How does a small protein hold a surface that is mostly acid but has a greasy, aromatic patch in the middle? That is the chemical problem posed by this target, a hemerythrin HHE cation binding domain-containing protein. Positive side chains can answer the acids, but the patch needs something that packs, and a side chain that suits one may be wasted on the other. The binder is a minibinder of 69 residues. Its structures are computed, and so are the binding effects given here: plausible, but predictions and not measurements.

The target's sequence: MPSTTPRTQPSRKTATRSAAAPRTKTPDAVALLRADHKLVSELFDQFEKSRSTAKKKQLVAQICLELTVHAQVEEEIFYPEVQAALKDKELVPEARVEHQSIKDLIAAVEGVEPGGEDYDAKVKVMSEWVKHHVKEEQNEMFPKAKKSGLDMAELGERIAQRKEELLAQEQAKH

The starting design's sequence: MEEKKDYFKYVIKVLLKMMPLFIRRMMRRIRRAKGSGNSNNRKKAKKFFKKEIKFFLKLLKKFKKLMKQ

Folding the sequences together gives this model.
Amino acid sequence: MPSTTPRTQPSRKTATRSAAAPRTKTPDAVALLRADHKLVSELFDQFEKSRSTAKKKQLVAQICLELTVHAQVEEEIFYPEVQAALKDKELVPEARVEHQSIKDLIAAVEGVEPGGEDYDAKVKVMSEWVKHHVKEEQNEMFPKAKKSGLDMAELGERIAQRKEELLAQEQAKH
Amino acid sequence: MEEKKDYFKYVIKVLLKMMPLFIRRMMRRIRRAKGSGNSNNRKKAKKFFKKEIKFFLKLLKKFKKLMKQ
């Protein structure tokens, strides 16, 4: 009979914030999608500040990749779950129409040689359209999705995994 | 000159594709404003309409600036 009660739980003493503590939890679905929106907004801002044609080309390539992957995970995972949970007849169909418009704008930008007023104007039109779409999602769809009873943590894990797969597929095409 | 004419066609094409969506969104806000005796929904509808008009004008203003050279 071991008489020692295990002294099993010294409270965690003032360890400085350890870099070894992993980020073990994927953000929920809405948080992930909002982060995508923020990244794309930051990339558009960098485009507006840049004077380098080479940098502008890089930024637009990244913006278009991020938008394409973001739209794909929404269409494959987020939108079907939200549409079913809300029995939605308006918000998700409308978002799909906006996604098609954004895809058309991406194609229009990719069909123009970087440098010059026409290229910059098309990117600016795309940025305004993306902002408009993002506001509708964040102000109308996302609040309803969060109140729908959907497991946002589970959806976030699925979205994060699928996004990683899609990004790897696009990079492998080089 | 042909470049500016092509850009005008592009902007108009984009706006026309989205017009039915904007009309549907406006009608949804009107329904919300009529469905209660609550003036708060009227204020929200007005704010939404102002934002949508500003968005359309912003797109057209960029085009107008390009046309002036």
């Amino acid at each position: 009979m071991p008489s020692t009660t295990p002294r099993t739980q010294p409270s965690r003493k003032t360890a400085t914030r350890s870099a070894a503590a992993p980020r073990t939890k994927t953000p929920d679905a809405v948080a992930l999608l909002r982060a995508d929106h923020k990244l794309v907004s930051e990339l558009f801002d960098q485009f507006e500040k840049s004077r380098s044609t080479a940098k502008k080309k890089q930024l637009v390539a990244q913006i278009c990749l991020e938008l394409t992957v973001h739209a794909q995970v929404e269409e494959e995972i987020f939108y079907p779950e939200v549409q079913a949970a809300l029995k939605d007849k308006e918000l998700v169909p409308e978002a799909r129409v906006e996604h098609q418009s954004i895809k058309d704008l991406i194609a229009a930008v990719e069909g123009v040689e970087p440098g010059g007023e026409d290229y910059d104007a098309k990117v600016k039109v795309m940025s305004e359209w993306v902002k408009h779409h993002v506001k509708e999602e964040q102000n109308e769809m996302f609040p309803k999705a969060k109140k729908s009873g959907l497991d946002m943590a589970e959806l976030g894990e699925r979205i994060a995994q699928r996004k990683e797969e899609l990004l790897a597929q696009e990079q492998a095409k080089h | 000159m042909e470049e500016k004419k092509d850009y005008f066609k592009y902007v108009i094409k984009v706006l026309l594709k989205m017009m039915p969506l904007f009309i549907r969104r406006m009608m949804r806000r009107i329904r919300r404003a009529k469905g209660s005796g609550n003036s708060n929904n009227r204020k929200k509808a007005k704010k939404f309409f102002k934002k949508e008009i500003k968005f359309f004008l912003k797109l057209l203003k960029k085009f107008k600036k390009l046309m002036k050279q």

Where do the two proteins meet? The binder uses two helices. On helix 1, R24, R25, R28, R29, R31 and R32 face the target's acids E90, E94, E98, E136 and E140, while Y7, Y10, V14, M18 and L21 pack further along, near the target's L105, A108, V125 and W129. On helix 2, F55, K58 and L59 sit against the target's E128 and W129, and E52 hydrogen-bonds to the target's H132. The starting design is the first lead.

## F55W

Is F55W, on helix 2, bad news for binding? No, it is neutral news: predicted binding stays about the same, and the current lead keeps F55. Before the mutation, F55 packs on the target's E128, W129 and H132. W55 packs on the same three residues and adds a hydrogen bond to the backbone of E128. The likely reason for the tie is that one large aromatic ring replaces another, so the packing is kept and the extra bond adds little.

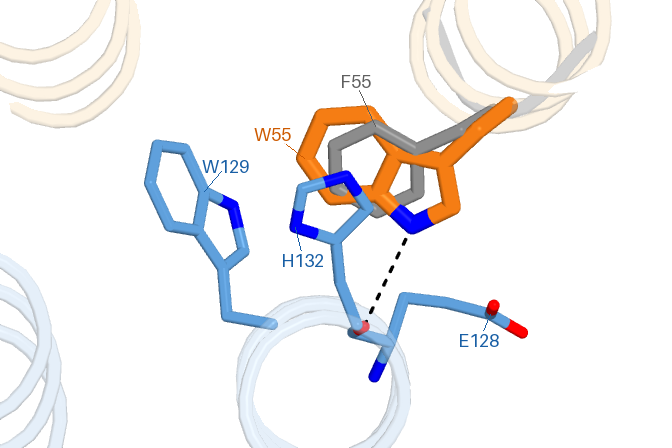
Close-up of F55W, with the old side chain in gray, the new one in orange and the target's E128, W129 and H132 in blue. These views use one predicted model apiece and draw its polar contacts as dashes; the text follows the consensus of the predictions, so the two can differ.

## R29Y

Is the R29Y variant, changed on helix 1, an improvement over the current lead? No, it is on par in predicted binding, and R29 stays. In the lead, R29 forms a salt bridge with the target's E140. Y29 replaces that with a hydrogen bond to E140 and packs against it, while the neighboring R24 loses its packing on the target's E94. Tyrosine is uncharged but still polar, which may be why it can stand in for arginine beside this acid.

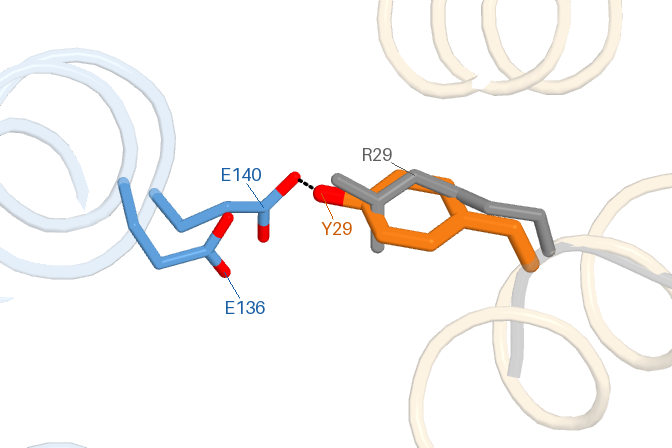
Close-up of R29Y beside the target's E136 and E140.

## R28M

Would R28M, also on helix 1, make the binder better? Probably not; it looks far worse, and the current lead keeps its arginine. R28 packs on the target's E90 and forms salt bridges with both E90 and E94. For M28 the model offers no dependable placement, so its new contacts can't be read. The old ones suggest a reason: methionine has no charge with which to answer two glutamates.

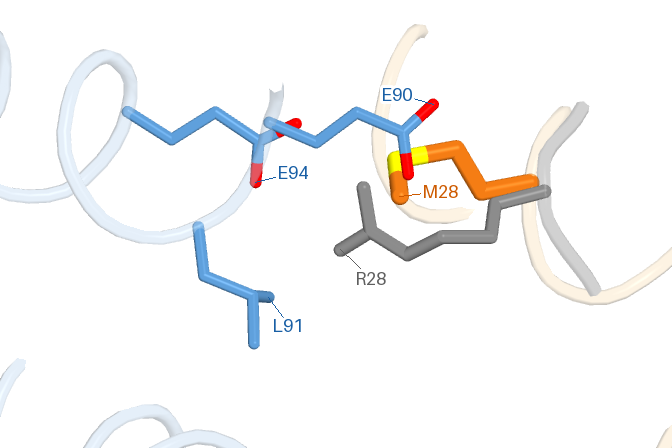
Close-up of R28M, with the variant laid onto the earlier design's pose, near the target's E90, L91 and E94.

## L21Y

Is L21Y bad news for binding? Yes, predicted binding suffers, though less than with R28M, and L21 remains in the current lead. This helix 1 leucine packs on the target's E94 and E98, presumably through the carbon-rich parts of those side chains. The modelled pose of Y21 is too uncertain to show what replaces that packing. Tyrosine is bulkier and more polar than leucine, so a poorer fit is a reasonable guess, but no more than that.

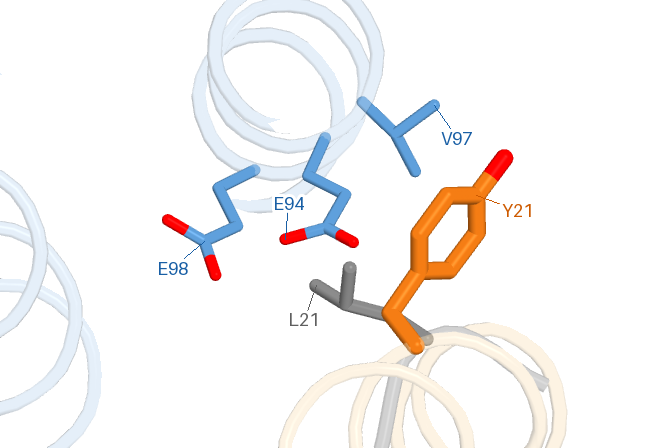
Close-up of L21Y near the target's E94, V97 and E98.

## F22Q

Is the F22Q variant better than the current lead? No, it is a step backward in predicted binding, so F22 stays. Next to L21 on helix 1, F22 has no lasting contact with the target in the lead. Q22 brings no trustworthy pose either. The contacts therefore don't explain the loss. It is a useful reminder that a residue with no obvious partner can still matter to a prediction.

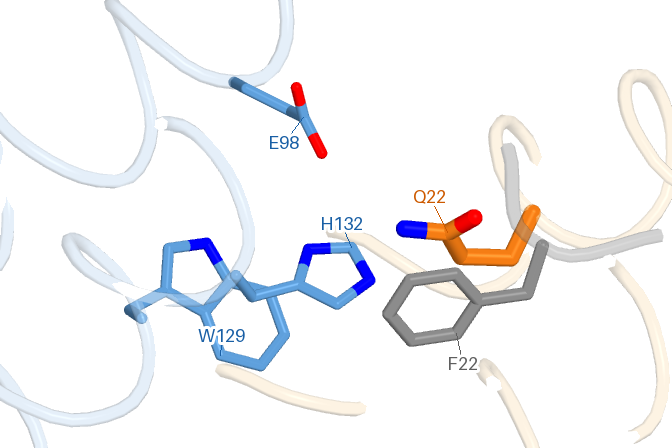
Close-up of F22Q, with the target's E98, W129 and H132 drawn.

## R29A/F55L/L59F

Would R29A/F55L/L59F make the binder better? Probably not; it looks far worse, and none of the three mutations is kept. On helix 1, R29 gives up its salt bridge with the target's E140, since alanine can't form one. On helix 2, F55 packs on the target's E128, W129 and H132, and L59 packs on E128 and W129; the swap shrinks the first side chain and enlarges the second. The variant's interface isn't modelled reliably, and with three changes made at once, the blame can't be divided among them.

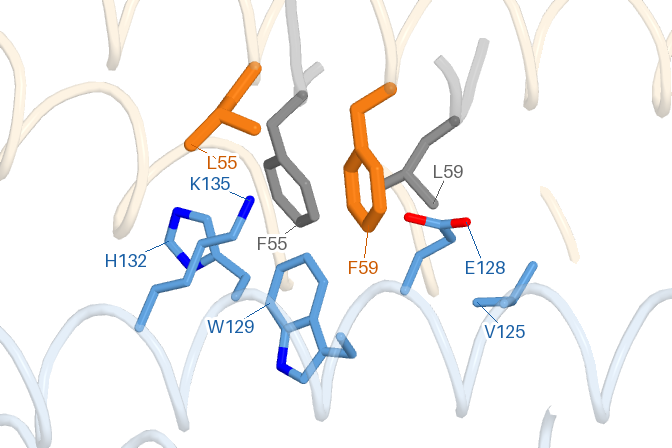
Close-up of F55L and L59F, with the variant laid onto the earlier design's pose, near the target's V125, E128, W129, H132 and K135.

## R29E

Is R29E, a single change at that same helix 1 position, bad news for binding? Yes, predicted binding suffers badly, and the current lead still carries R29. The salt bridge with the target's E140 can't survive, because the new side chain is negative too. No clear pose emerges for E29, but repulsion between like charges is the likely cause. R29Y, which also lacks the positive charge, holds level, so this spot seems to tolerate a neutral polar ring better than an acid.

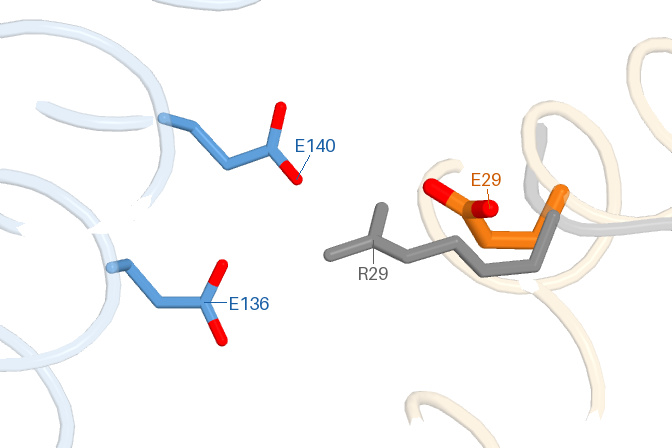
Close-up of R29E beside the target's E136 and E140.

## R31Y/R32F/L66V

Is the R31Y/R32F/L66V variant an improvement over the current lead? No, it is a large step backward in predicted binding, and all three original residues stay. Near the end of helix 1, R31 has a salt bridge with the target's E90, and R32 has one with E140, although R32 also lies close to the positively charged K144. On helix 2, L66 only grazes the target's E117 and A121. The variant's own contacts are unclear. Losing two positive charges beside acids is a plausible cause, but the trio can't be separated.

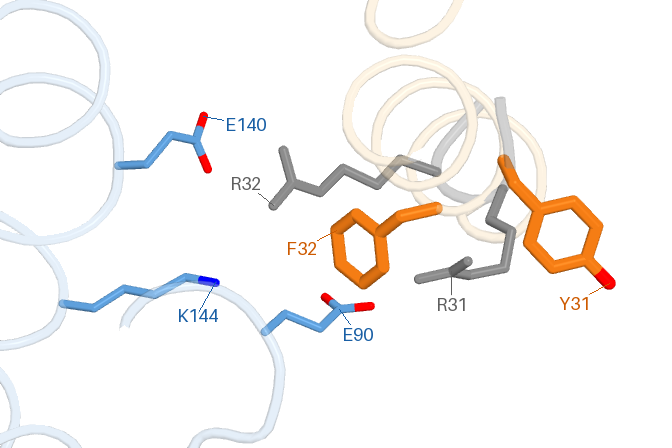
Close-up of R32F and R31Y, with the variant laid onto the earlier design's pose, near the target's E90, E140 and K144.

## R25E

Would R25E, in the middle of helix 1, make the binder better? Probably not; it looks worse, and R25 is retained. In the current lead, R25 forms salt bridges with three of the target's acids, E94, E98 and E136, and packs on E136 as well. The model gives E25 no settled position. Even so, placing a negative charge among three others probably turns attraction into repulsion.

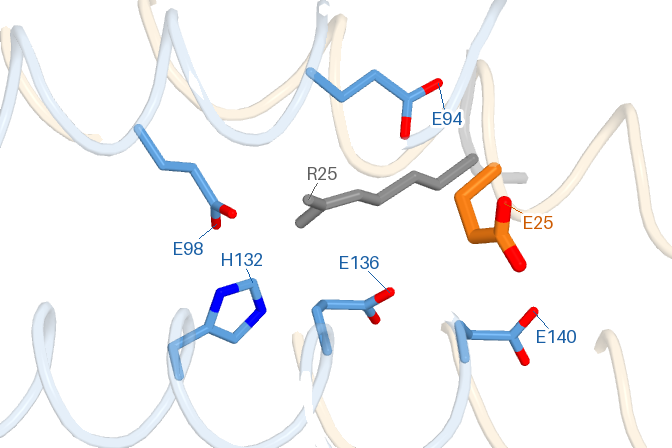
Close-up of R25E, with the variant laid onto the earlier design's pose, near the target's E94, E98, H132, E136 and E140.

## K58A

Is K58A, on helix 2, bad news for binding? No, good news: predicted binding rises, and A58 joins the current lead. That may surprise, since K58 packs on the target's E128 and forms a salt bridge with it, while A58 hardly meets that residue. Elsewhere, L21 now packs on the target's V97, R28 gains a salt bridge with E136, and E52 no longer sits near the like-charged E136. These shifts may compensate for the lost bridge, but the contacts don't prove it.

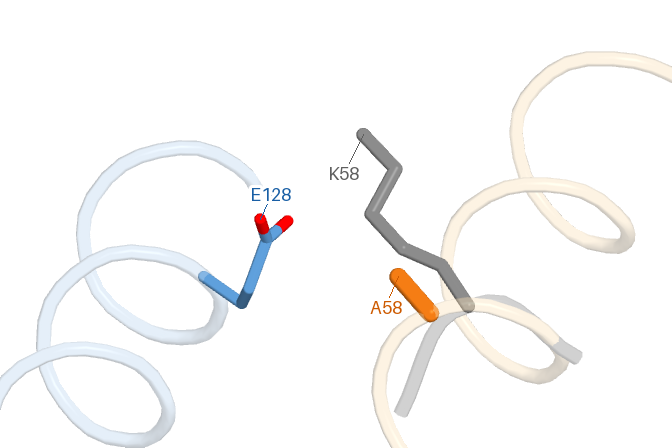
Close-up of K58A beside the target's E128.

## M18Q/K62H

Is the M18Q/K62H variant an improvement over the current lead? Yes, a large improvement in predicted binding, and both mutations are carried forward. On helix 1, M18 packs on the target's V97, E98, S101 and W129; Q18 packs only on E98 but hydrogen-bonds to both E98 and W129. On helix 2, K62 packs on the target's K124, and H62 packs on K124 and V125. Around them, V14 gains packing on S101, F63 on V125 and L66 on D118, while F22 loses packing on H132. Glutamine's polarity may suit the mixed surroundings of position 18, but the two mutations arrive together, so neither can claim the gain.

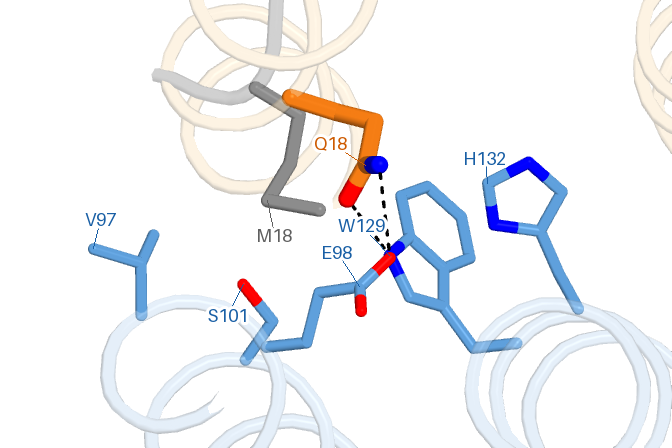
Close-up of M18Q near the target's V97, E98, S101, W129 and H132.

## V14L/F22D/K51E

Would V14L/F22D/K51E make the binder better? Probably, yes, and all three mutations enter the current lead. On helix 1, V14 packs on the target's S101 and W129, and the longer L14 also reaches D104 and L105. F22 has no steady partner, whereas D22 packs on and hydrogen-bonds to H132, despite lying near the like-charged E98. On helix 2, K51 packs on the target's K135 and bridges to E136; E51 keeps only the packing. V11 gains V125, but L21 loses E98, R31 loses its bridge to E90, and E52 loses its packing on H132. Leucine's extra size probably helps fill the greasy patch, though the share of each mutation remains unknown.

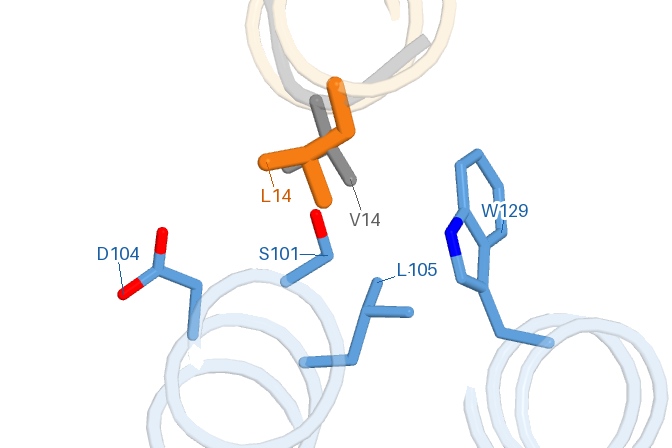
Close-up of V14L near the target's S101, D104, L105 and W129.

## N40K/K61G

Is N40K/K61G, with both changes on helix 2, bad news for binding? No, it's neutral news: predicted binding is about the same, and the current lead keeps N40 and K61. Neither position has a lasting contact with the target before or after the change, which probably explains the small effect. The one shift is at H62, which gains a hydrogen bond to the target's E128.

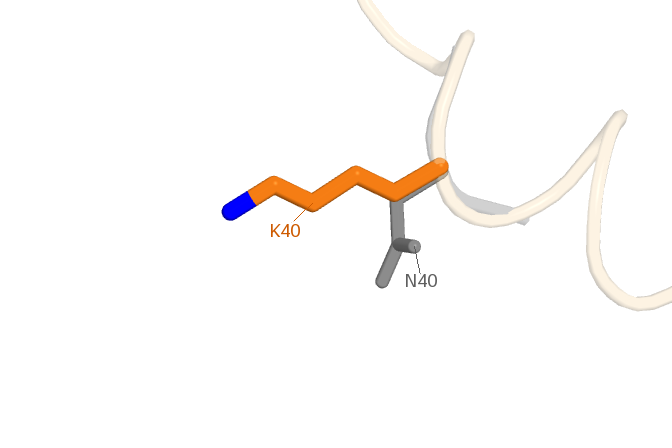
Close-up of N40K, with no target residue close enough to be drawn.

## Q18L/R28Y

Is the Q18L/R28Y variant better than the current lead? No, it is a long step backward in predicted binding, so Q18 and R28 stay. Both lie on helix 1. Q18 hydrogen-bonds to the target's E98 and W129, which leucine's side chain can't do. R28 bridges to E90, E94 and E136, and tyrosine lacks the charge to replace that. The new side chains have no reliable pose, and the pair can't be untangled, but R28M on its own already points to the value of arginine at position 28.

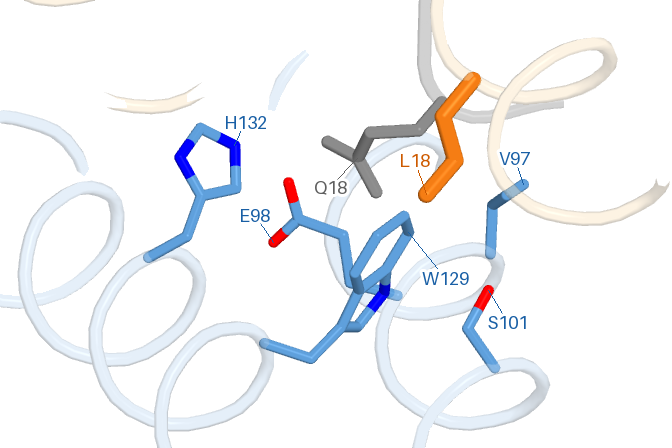
Close-up of Q18L near the target's V97, E98, S101, W129 and H132.

## K17Q/L59Q

Would K17Q/L59Q make the binder better? Probably not; it looks unchanged, and K17 and L59 remain. On helix 1, K17 only brushes the target's V97, and Q17 has no steady contact. On helix 2, L59 packs on V125, E128 and W129; Q59 packs on W129 alone but hydrogen-bonds to E128 and W129. H62 also gains E128, while Y10 loses its hydrogen bond to the backbone of D104 and V11 loses W129. New polar contacts may roughly offset the lost packing.

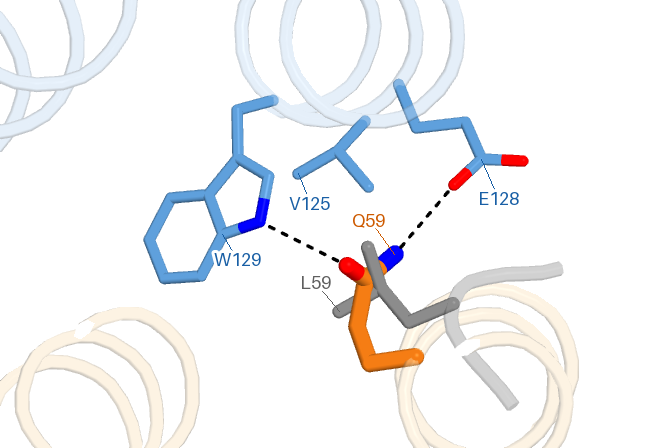
Close-up of L59Q near the target's V125, E128 and W129.

## The final design

Which design leads at the end? It is the one carrying V14L, M18Q, F22D, K51E, K58A and K62H, and its predicted binding is far better than the starting design's.

The final design's sequence: MEEKKDYFKYVIKLLLKQMPLDIRRMMRRIRRAKGSGNSNNRKKAKKFFKEEIKFFLALLKHFKKLMKQ

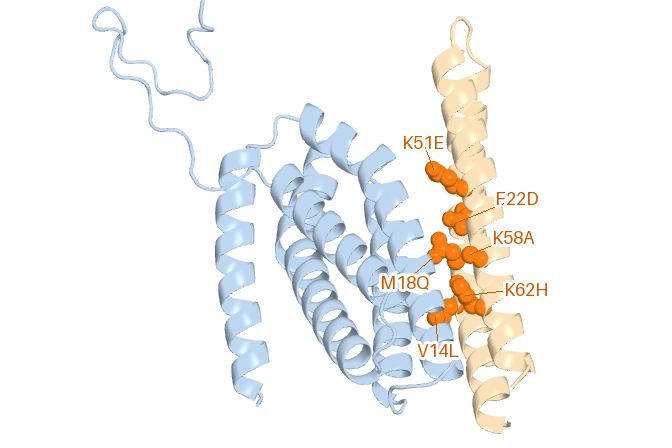
The whole final complex, with the target in pale blue, the binder in pale orange and the side chains that differ from the start as orange spheres.

## What does this target want from a binder?

First, it wants positive charge where its acids cluster. The predictions favor arginine at positions 25 and 28, facing the target's E90, E94, E98 and E136. At 29, beside E140, arginine and tyrosine look equal, while glutamate looks far worse. R31 and R32 probably belong to the same group, but they are tested only together.

Second, it wants packing around W129. An aromatic ring at 55 is a sound choice, whether phenylalanine or tyrosine's larger cousin, tryptophan. Leucine is favored over tyrosine at 21. Leucine at 14 makes broad contact, and glutamine at 59 looks tolerable, though both are seen only alongside other mutations.

Third, it wants polarity in selected places. Glutamine at 18 and aspartate at 22 both gain hydrogen bonds to the target and appear in improved designs, but neither is tested alone. Position 22 is not simply a polar site, since glutamine there looks worse than the original phenylalanine.

What should be avoided? Above all, acids at 25 or 29, and the loss of arginine at 28. It is also unwise to assume that every salt bridge earns its place: replacing K58 with alanine gives up a bridge to E128, and the prediction still improves.